Scientist: How does a nanobody cover exposed hydrophobic side chains when acidic ones, which are costly to take out of water, sit right beside them? That is the problem at this site on a DUF3298 domain-containing protein from Bacteroidales.

The target sequence is: MKVPEQIKSAAKSLIDLYGDAFDYLGKYKGKDAFLFRFPEDANTGFPYIYLFKSDKVTEITGFEALDILDLLVENLDKVRAE

The starting nanobody is: QVQLVESGGGLVQAGGSLRLSCAASGRTSGIYAYGWFRQAPGKERDIVAAIMLRRDKQYYADSVKGRFTISRDNAKNTVYLQMNSLKPEDTAVYYCNAKYWDDDDDERESSWGQGTQVTVSS

Predicted starting complex, target first:
Amino acid sequence: MKVPEQIKSAAKSLIDLYGDAFDYLGKYKGKDAFLFRFPEDANTGFPYIYLFKSDKVTEITGFEALDILDLLVENLDKVRAE
Amino acid sequence: QVQLVESGGGLVQAGGSLRLSCAASGRTSGIYAYGWFRQAPGKERDIVAAIMLRRDKQYYADSVKGRFTISRDNAKNTVYLQMNSLKPEDTAVYYCNAKYWDDDDDERESSWGQGTQVTVSS
Repeated sequence: MKVPEQIKSAAKSLIDLYGDAFDYLGKYKGKDAFLFRFPEDANTGFPYIYLFKSDKVTEITGFEALDILDLLVENLDKVRAE
Repeated sequence: QVQLVESGGGLVQAGGSLRLSCAASGRTSGIYAYGWFRQAPGKERDIVAAIMLRRDKQYYADSVKGRFTISRDNAKNTVYLQMNSLKPEDTAVYYCNAKYWDDDDDERESSWGQGTQVTVSS
């Protein structure tokens, strides 16, 4: 899925440091959820998730981002490896 | 329900160490994550560290990375925060949070402890 420009604007500081790669996670509460993809050698801490609907972007990090990741990405490594 | 009790806070000089504990009781079998948060006066409560139990993976805020370590003891239903190289800006009330499944409701819920004060003097 193509990353909306609104997400790229919201993530500008991360993109400037790490590149503009994202993973699409699917729908979360009716919004499209995108995970910012850090380089494999970067250990940056909590994930950054961007929810997008109707031209609105919400940035989520910290414990809530982990909760969303756990809910949506239970088998991400398995799916990506196969 | 899950109840949490933090302990281990206190007054310490900059450069010192403290170990916080968070003991969980009640329906602890459903716990899938623990988090440590802190709140300084006049500021919002911020996440410091988290551990996701299923993946056995730890996460840290940038401001504490390399200095703090989250760990757990499943037999005691206890999570710890080892705090080294403490700085005055680490002064805050530290709170434990546990996220768990409630089997009765099939819902994710969370519980907070009452908090423990950490004061780091220069």

Colleague: Numbering runs sequentially along each chain, not by an antibody scheme. The target offers F63, L66, D67 and D70 on a helix, and F46 and P47 on a nearby loop. Every structure and binding effect here comes from computation rather than measurement.

Scientist: In the starting binder, G35 in CDR1 grazes target F63, and R108 in CDR3 forms salt bridges with target D67 and D70. How would you characterise the impact of G35I/R108K on the bound state?

Colleague: It is predicted to be strongly destabilised, so the starting design remains the current lead. No reliable pose emerges. Isoleucine may crowd target F63, but the two edits cannot be separated.

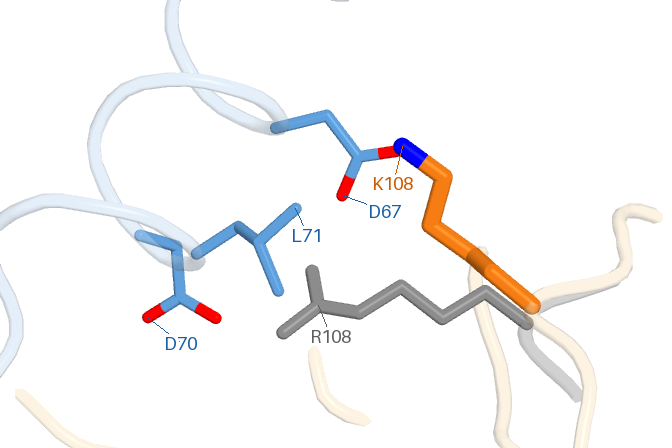
R108K is laid onto the earlier pose near target D67, D70 and L71, with the old side chain gray, the new one orange and target residues blue. Throughout, dashed lines are the polar contacts of just the one model drawn; only those that persist from model to model count as bonds in the text.

Scientist: In CDR2, M52 rests against target L66 and D70, while R55 brushes target L69 and D70. Any binding penalty from M52I/R55D?

Colleague: Yes, a predicted penalty, and neither edit is kept. The binder's placement is uncertain, though aspartate could repel target D70, and branched isoleucine may fit less well than flexible methionine.

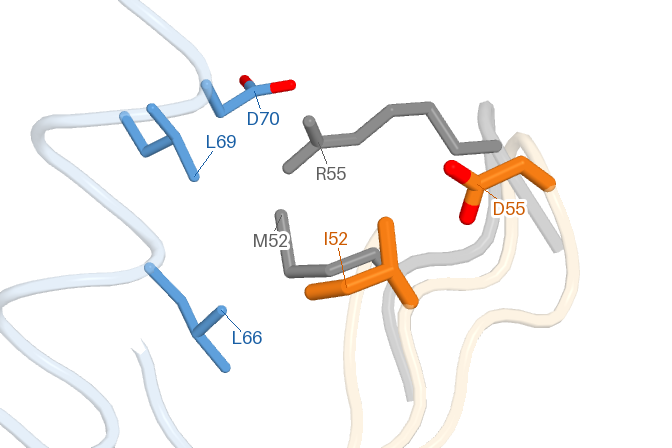
M52I/R55D is shown with target L66, L69 and D70.

Scientist: In CDR3, N97 lies against target F63, and R108 pairs with target D67 and D70. Is binding gained or reduced with N97V/R108S?

Colleague: Gained, in the prediction, and this becomes the current lead. V97 still meets target F63, while S108 only skims target D67. Binder Y32 and W101 gain packing against target D67, and binder M52 against target L69. Valine plausibly suits a phenyl ring better, and serine may give its neighbours room, but either edit could be responsible.

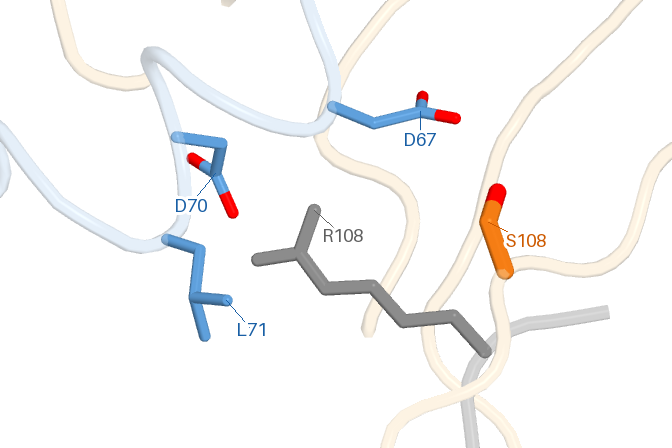
R108S is shown with target D67, D70 and L71.

Scientist: Y32 in CDR1 hydrogen-bonds to target D67 and leans on both D67 and D70. Is binding impaired by Y32R?

Colleague: Yes, predicted binding is impaired, so the edit is dropped. R32 forms a salt bridge with target D70, and binder S108 gains a hydrogen bond to target D67. However, binder M52, R54 and W101 lose contacts with target L69, E74 and D70, respectively. In this setting, the new charge pair apparently cannot repay those losses.

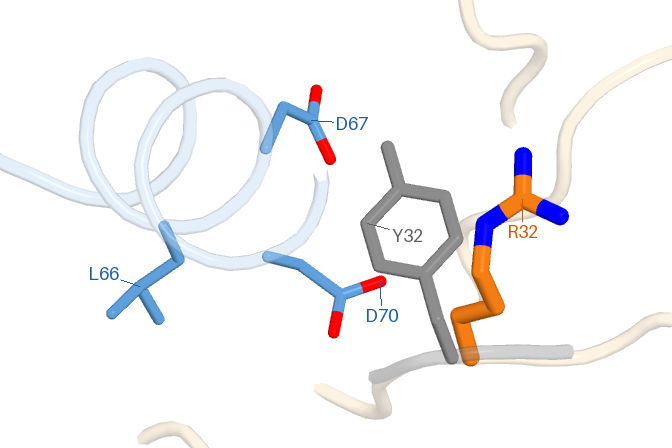
Y32R is shown with target L66, D67 and D70.

Scientist: Binder Y32 therefore keeps its place on target D67 and D70, while binder R55 sits near a like charge, target K78. What does Y32D/R55K do to the bound state?

Colleague: It is computed to be destabilised, and the current lead stands. There is no trustworthy pose, but aspartate beside two target acids probably brings repulsion, and lysine retains the positive charge.

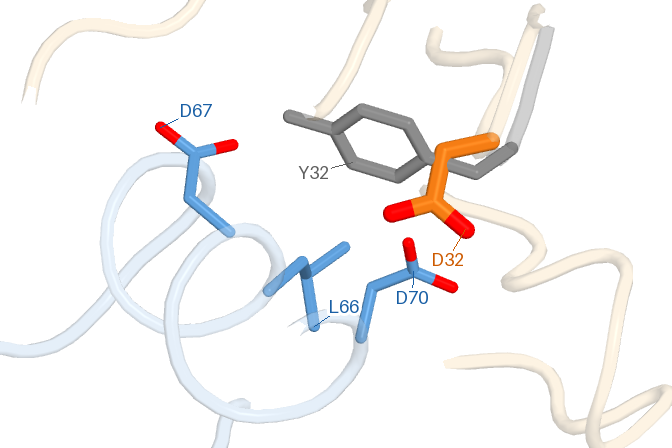
Y32D is laid onto the earlier pose near target L66, D67 and D70.

Scientist: In CDR2, A50 nestles against target F46 and F63, and M52 spans target L66, L69 and D70. Any binding penalty from A50L/M52A?

Colleague: Yes, a modelled penalty, so both edits are discarded. With the geometry unresolved, I can only suggest that leucine overfills a tight space or that alanine gives up methionine's reach.

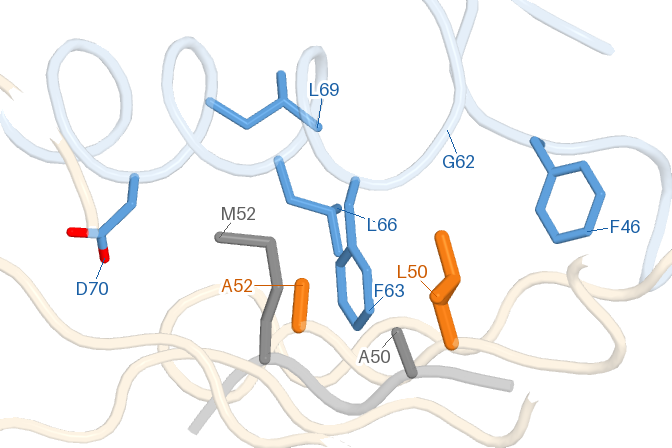
A50L/M52A is shown with target F46, G62, F63, L66, L69 and D70.

Scientist: K99 in CDR3 touches target F63 and forms a salt bridge with target D67. Is binding gained or reduced with K99A?

Colleague: Reduced, by prediction, so lysine stays. A99 still contacts target F63, but the salt bridge is gone and the binder sits differently. Lysine probably helps set the orientation, offering a hydrocarbon stem to the ring and a charged tip to the acid.

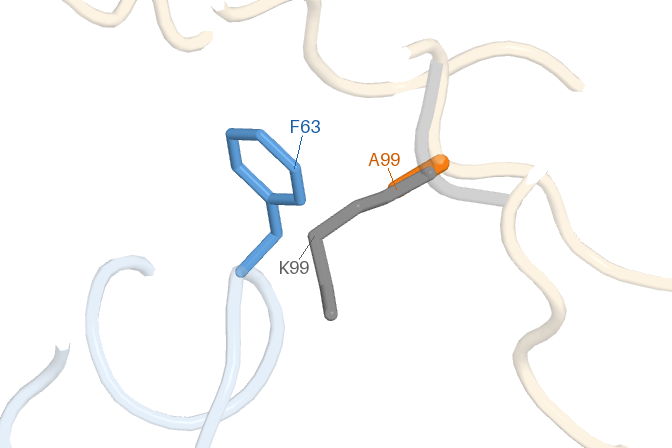
K99A is shown with target F63, the old binder laid onto the new pose.

Scientist: Binder A50 adjoins target F46 and F63. W101 in CDR3 lies on target D67 and L71 and hydrogen-bonds to target D70. Is binding impaired by A50I/W101H?

Colleague: Yes, it is expected to be impaired, and the current lead is unchanged. No dependable structure shows why. Extra bulk at binder position 50 may again be unwelcome, or histidine may cover too little surface.

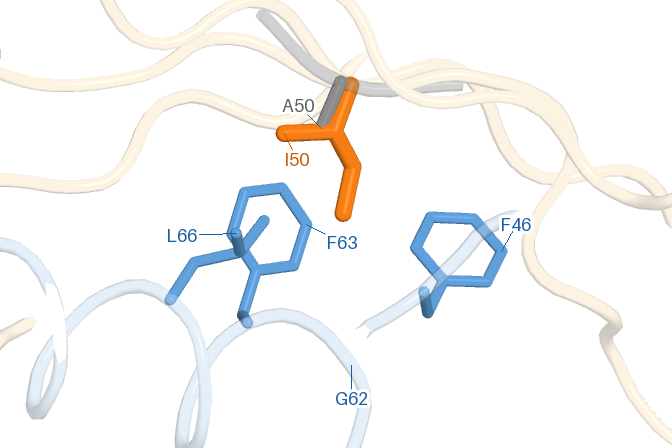
A50I is shown with target F46, G62, F63 and L66.

Scientist: Y59 in CDR2 covers target F46, P47 and L66, and binder W101 retains its contacts along the helix. How would you characterise the impact of Y59I/W101K?

Colleague: The modelled bound state is greatly destabilised, and neither edit carries forward. The pose is uncertain, but removing two broad aromatic side chains plausibly strips packing from both the target's loop and its helix.

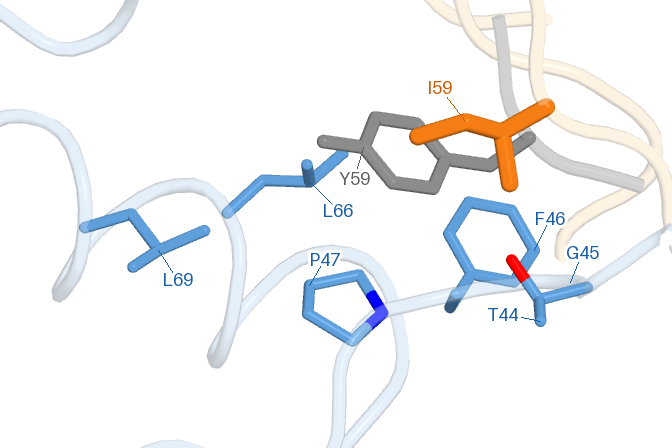
Y59I is shown with target T44, G45, F46, P47, L66 and L69.

Scientist: S110 in CDR3 makes no lasting contact with the target. Any binding penalty from S110N?

Colleague: None; it's a predicted bonus, and the edit joins the current lead. N110 just grazes target F63. Binder S108 gains a hydrogen bond to target D67, and binder R54 trades its salt bridge with target E74 for a hydrogen bond to the backbone of target V73. The benefit may be indirect, since asparagine's own contact hardly explains it.

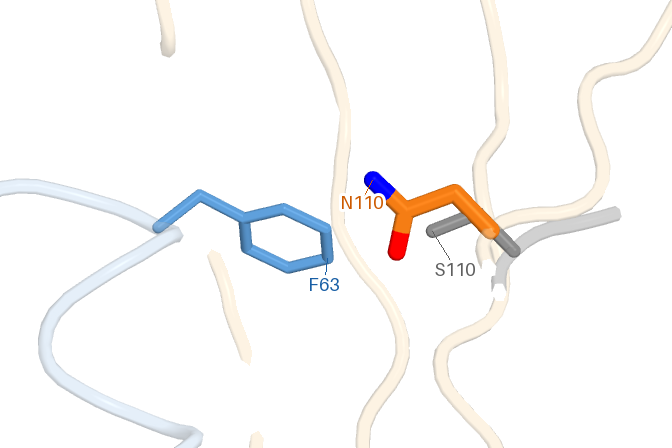
S110N is shown with target F63.

Scientist: In CDR1, A33 lightly touches target L66, and Y34 skims target F63. Is binding gained or reduced with A33P/Y34F?

Colleague: Sharply reduced, according to the prediction, so both are set aside. No convincing pose results. Proline may distort the binder's backbone, though the lost tyrosine hydroxyl could also matter.

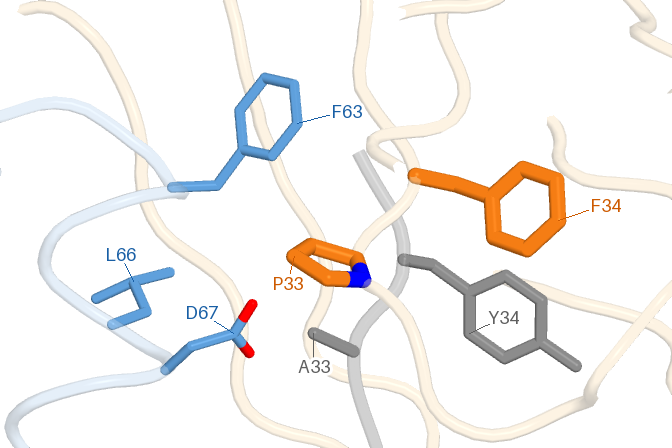
A33P/Y34F is shown with target F63, L66 and D67.

Scientist: Binder Y32 still hydrogen-bonds to target D67 and rests on D67 and D70, while binder A33 scarcely reaches target L66. Is binding impaired by Y32R/A33L?

Colleague: Not at all; predicted binding is greatly enhanced, making this the current lead. L33 fits against target F63, L66 and D67. R32 forms salt bridges with target D67 and D70, hydrogen-bonds to the D67 backbone and lies along target D70 and L71. Binder K99 gains a salt bridge with target E64, although binder Y60 and W101 lose hydrogen bonds to target T44 and D70, respectively. Since Y32R alone fares worse in an earlier background, leucine may seat the loop so that arginine reaches both acids. A33L is never tested alone, however, and binder N110 is now present too.

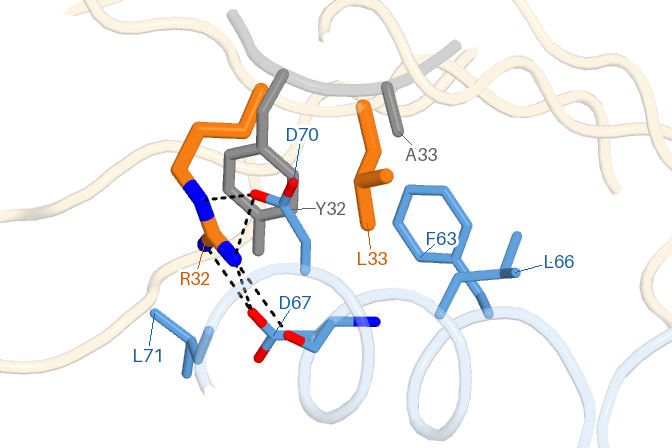
Y32R/A33L is shown with target F63, L66, D67, D70 and L71.

Scientist: Binder G35 brushes target F63, and binder Y59 covers target F46, P47 and L66. How does G35P/Y59W affect the bound state?

Colleague: It is predicted to be severely destabilised, so the current lead holds. Without a credible pose, the cause stays open: proline could strain the backbone, or tryptophan could be too large for tyrosine's place.

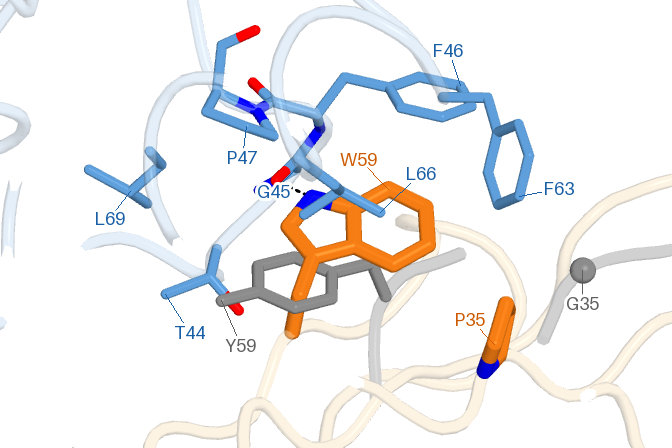
G35P/Y59W is shown with target residues including F46, P47, F63 and L66.

Scientist: Binder R55 now rests on target V73 and hydrogen-bonds to its backbone, while binder S108 hydrogen-bonds to target D67. Any binding penalty from R55Y/S108Y?

Colleague: Yes, a computed penalty, and the pair is dropped. Y55 keeps the backbone bond and, along with binder K57, meets target L76. Y108 lies against target D67 and D70, hydrogen-bonding to the latter. Meanwhile, binder R32 loses its salt bridge and backbone bond to target D67 and its contact with target L71. Y108 may be competing with R32 for the same patch.

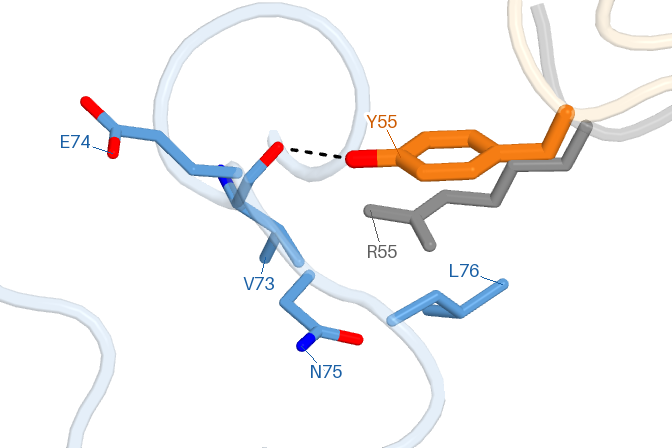
R55Y is shown with target V73, E74, N75 and L76.

Scientist: R54 in CDR2 pairs with the charge of target D70 and hydrogen-bonds to the target backbone at D70 and V73. Is binding gained or reduced with R54V?

Colleague: Reduced, as modelled, so arginine stays. V54 finds no stable contact, binder W101 leaves target L71, and binder S108 loses its bond to target D67. Valine presumably lacks the reach and hydrogen-bond donors that this end of the helix rewards.

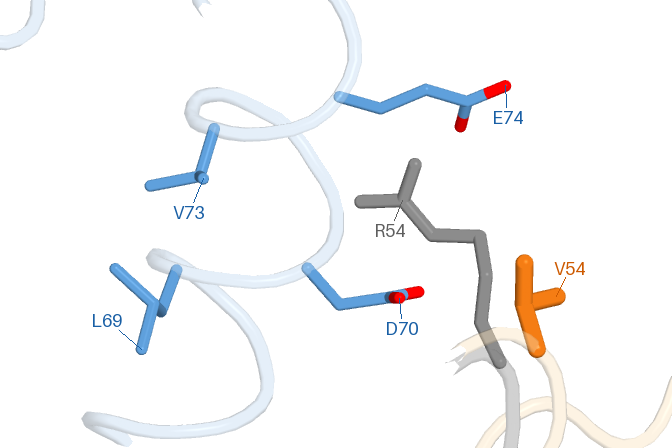
R54V is shown with target L69, D70, V73 and E74.

Scientist: Binder R32 engages target D67, D70 and L71, while binder G35 only grazes target F63. Is binding impaired by R32K/G35A?

Colleague: Yes, heavily impaired in the prediction, and neither edit is kept. K32 retains only a salt bridge with target D67. A35 presses on target F63, while binder A50 loses contact with that ring. Lysine may fail to span both acids as arginine's broad tip does, and even an added methyl group may disturb the fit around the ring.

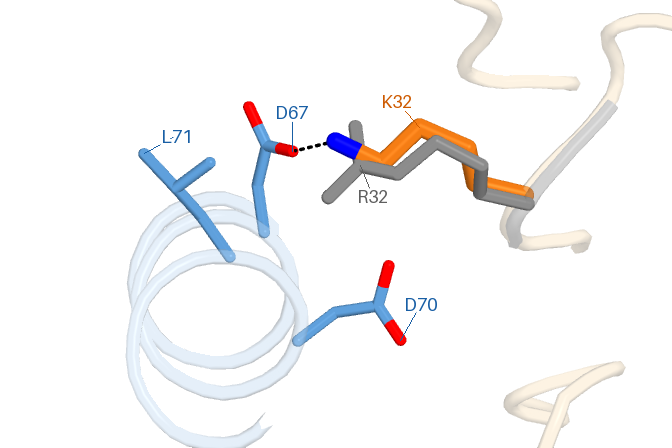
R32K is shown with target D67, D70 and L71.

Scientist: Which design is best overall?

Colleague: The one carrying Y32R/A33L/N97V/R108S/S110N. It is predicted to bind far better than the start, with a confidently modelled interface.

Its sequence is: QVQLVESGGGLVQAGGSLRLSCAASGRTSGIRLYGWFRQAPGKERDIVAAIMLRRDKQYYADSVKGRFTISRDNAKNTVYLQMNSLKPEDTAVYYCVAKYWDDDDDESENSWGQGTQVTVSS

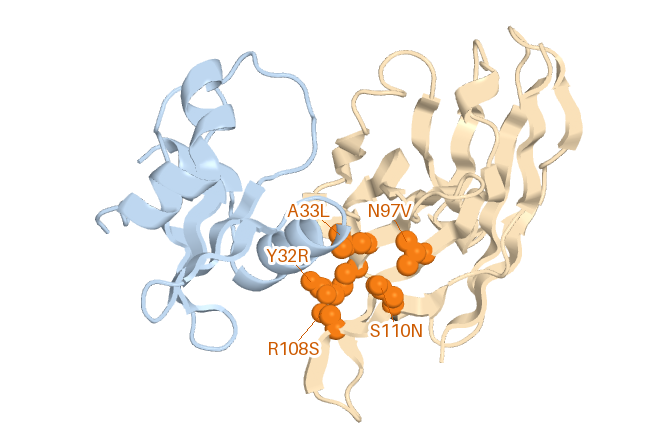
The whole final complex shows the target in pale blue and the binder in pale orange, with side chains that differ from the start as orange spheres.

Scientist: So what does this target want from a binder?

Colleague: The predictions favour a closely fitted hydrophobic centre. Binder L33, F37, I47, A50 and V97 surround target F63, aromatic Y59 covers target F46 and P47, and flexible M52 lies across target L66 and L69. At the acidic rim they favour long, positive side chains: binder R32, with L33 beside it, for target D67 and D70; binder R54 for target D70 and the nearby backbone; and binder K99 for target E64 and D67. Small polar residues complete the rim, with binder S108 and N110 hydrogen-bonding to target D67 and E64, respectively.

They disfavour trading binder R54 or K99 for short nonpolar residues. More tentatively, because the evidence comes from paired edits, they argue against enlarging binder G35 or A50, putting proline in CDR1, replacing binder Y59 or W101, crowding binder R32, or facing the target's acids with more acid.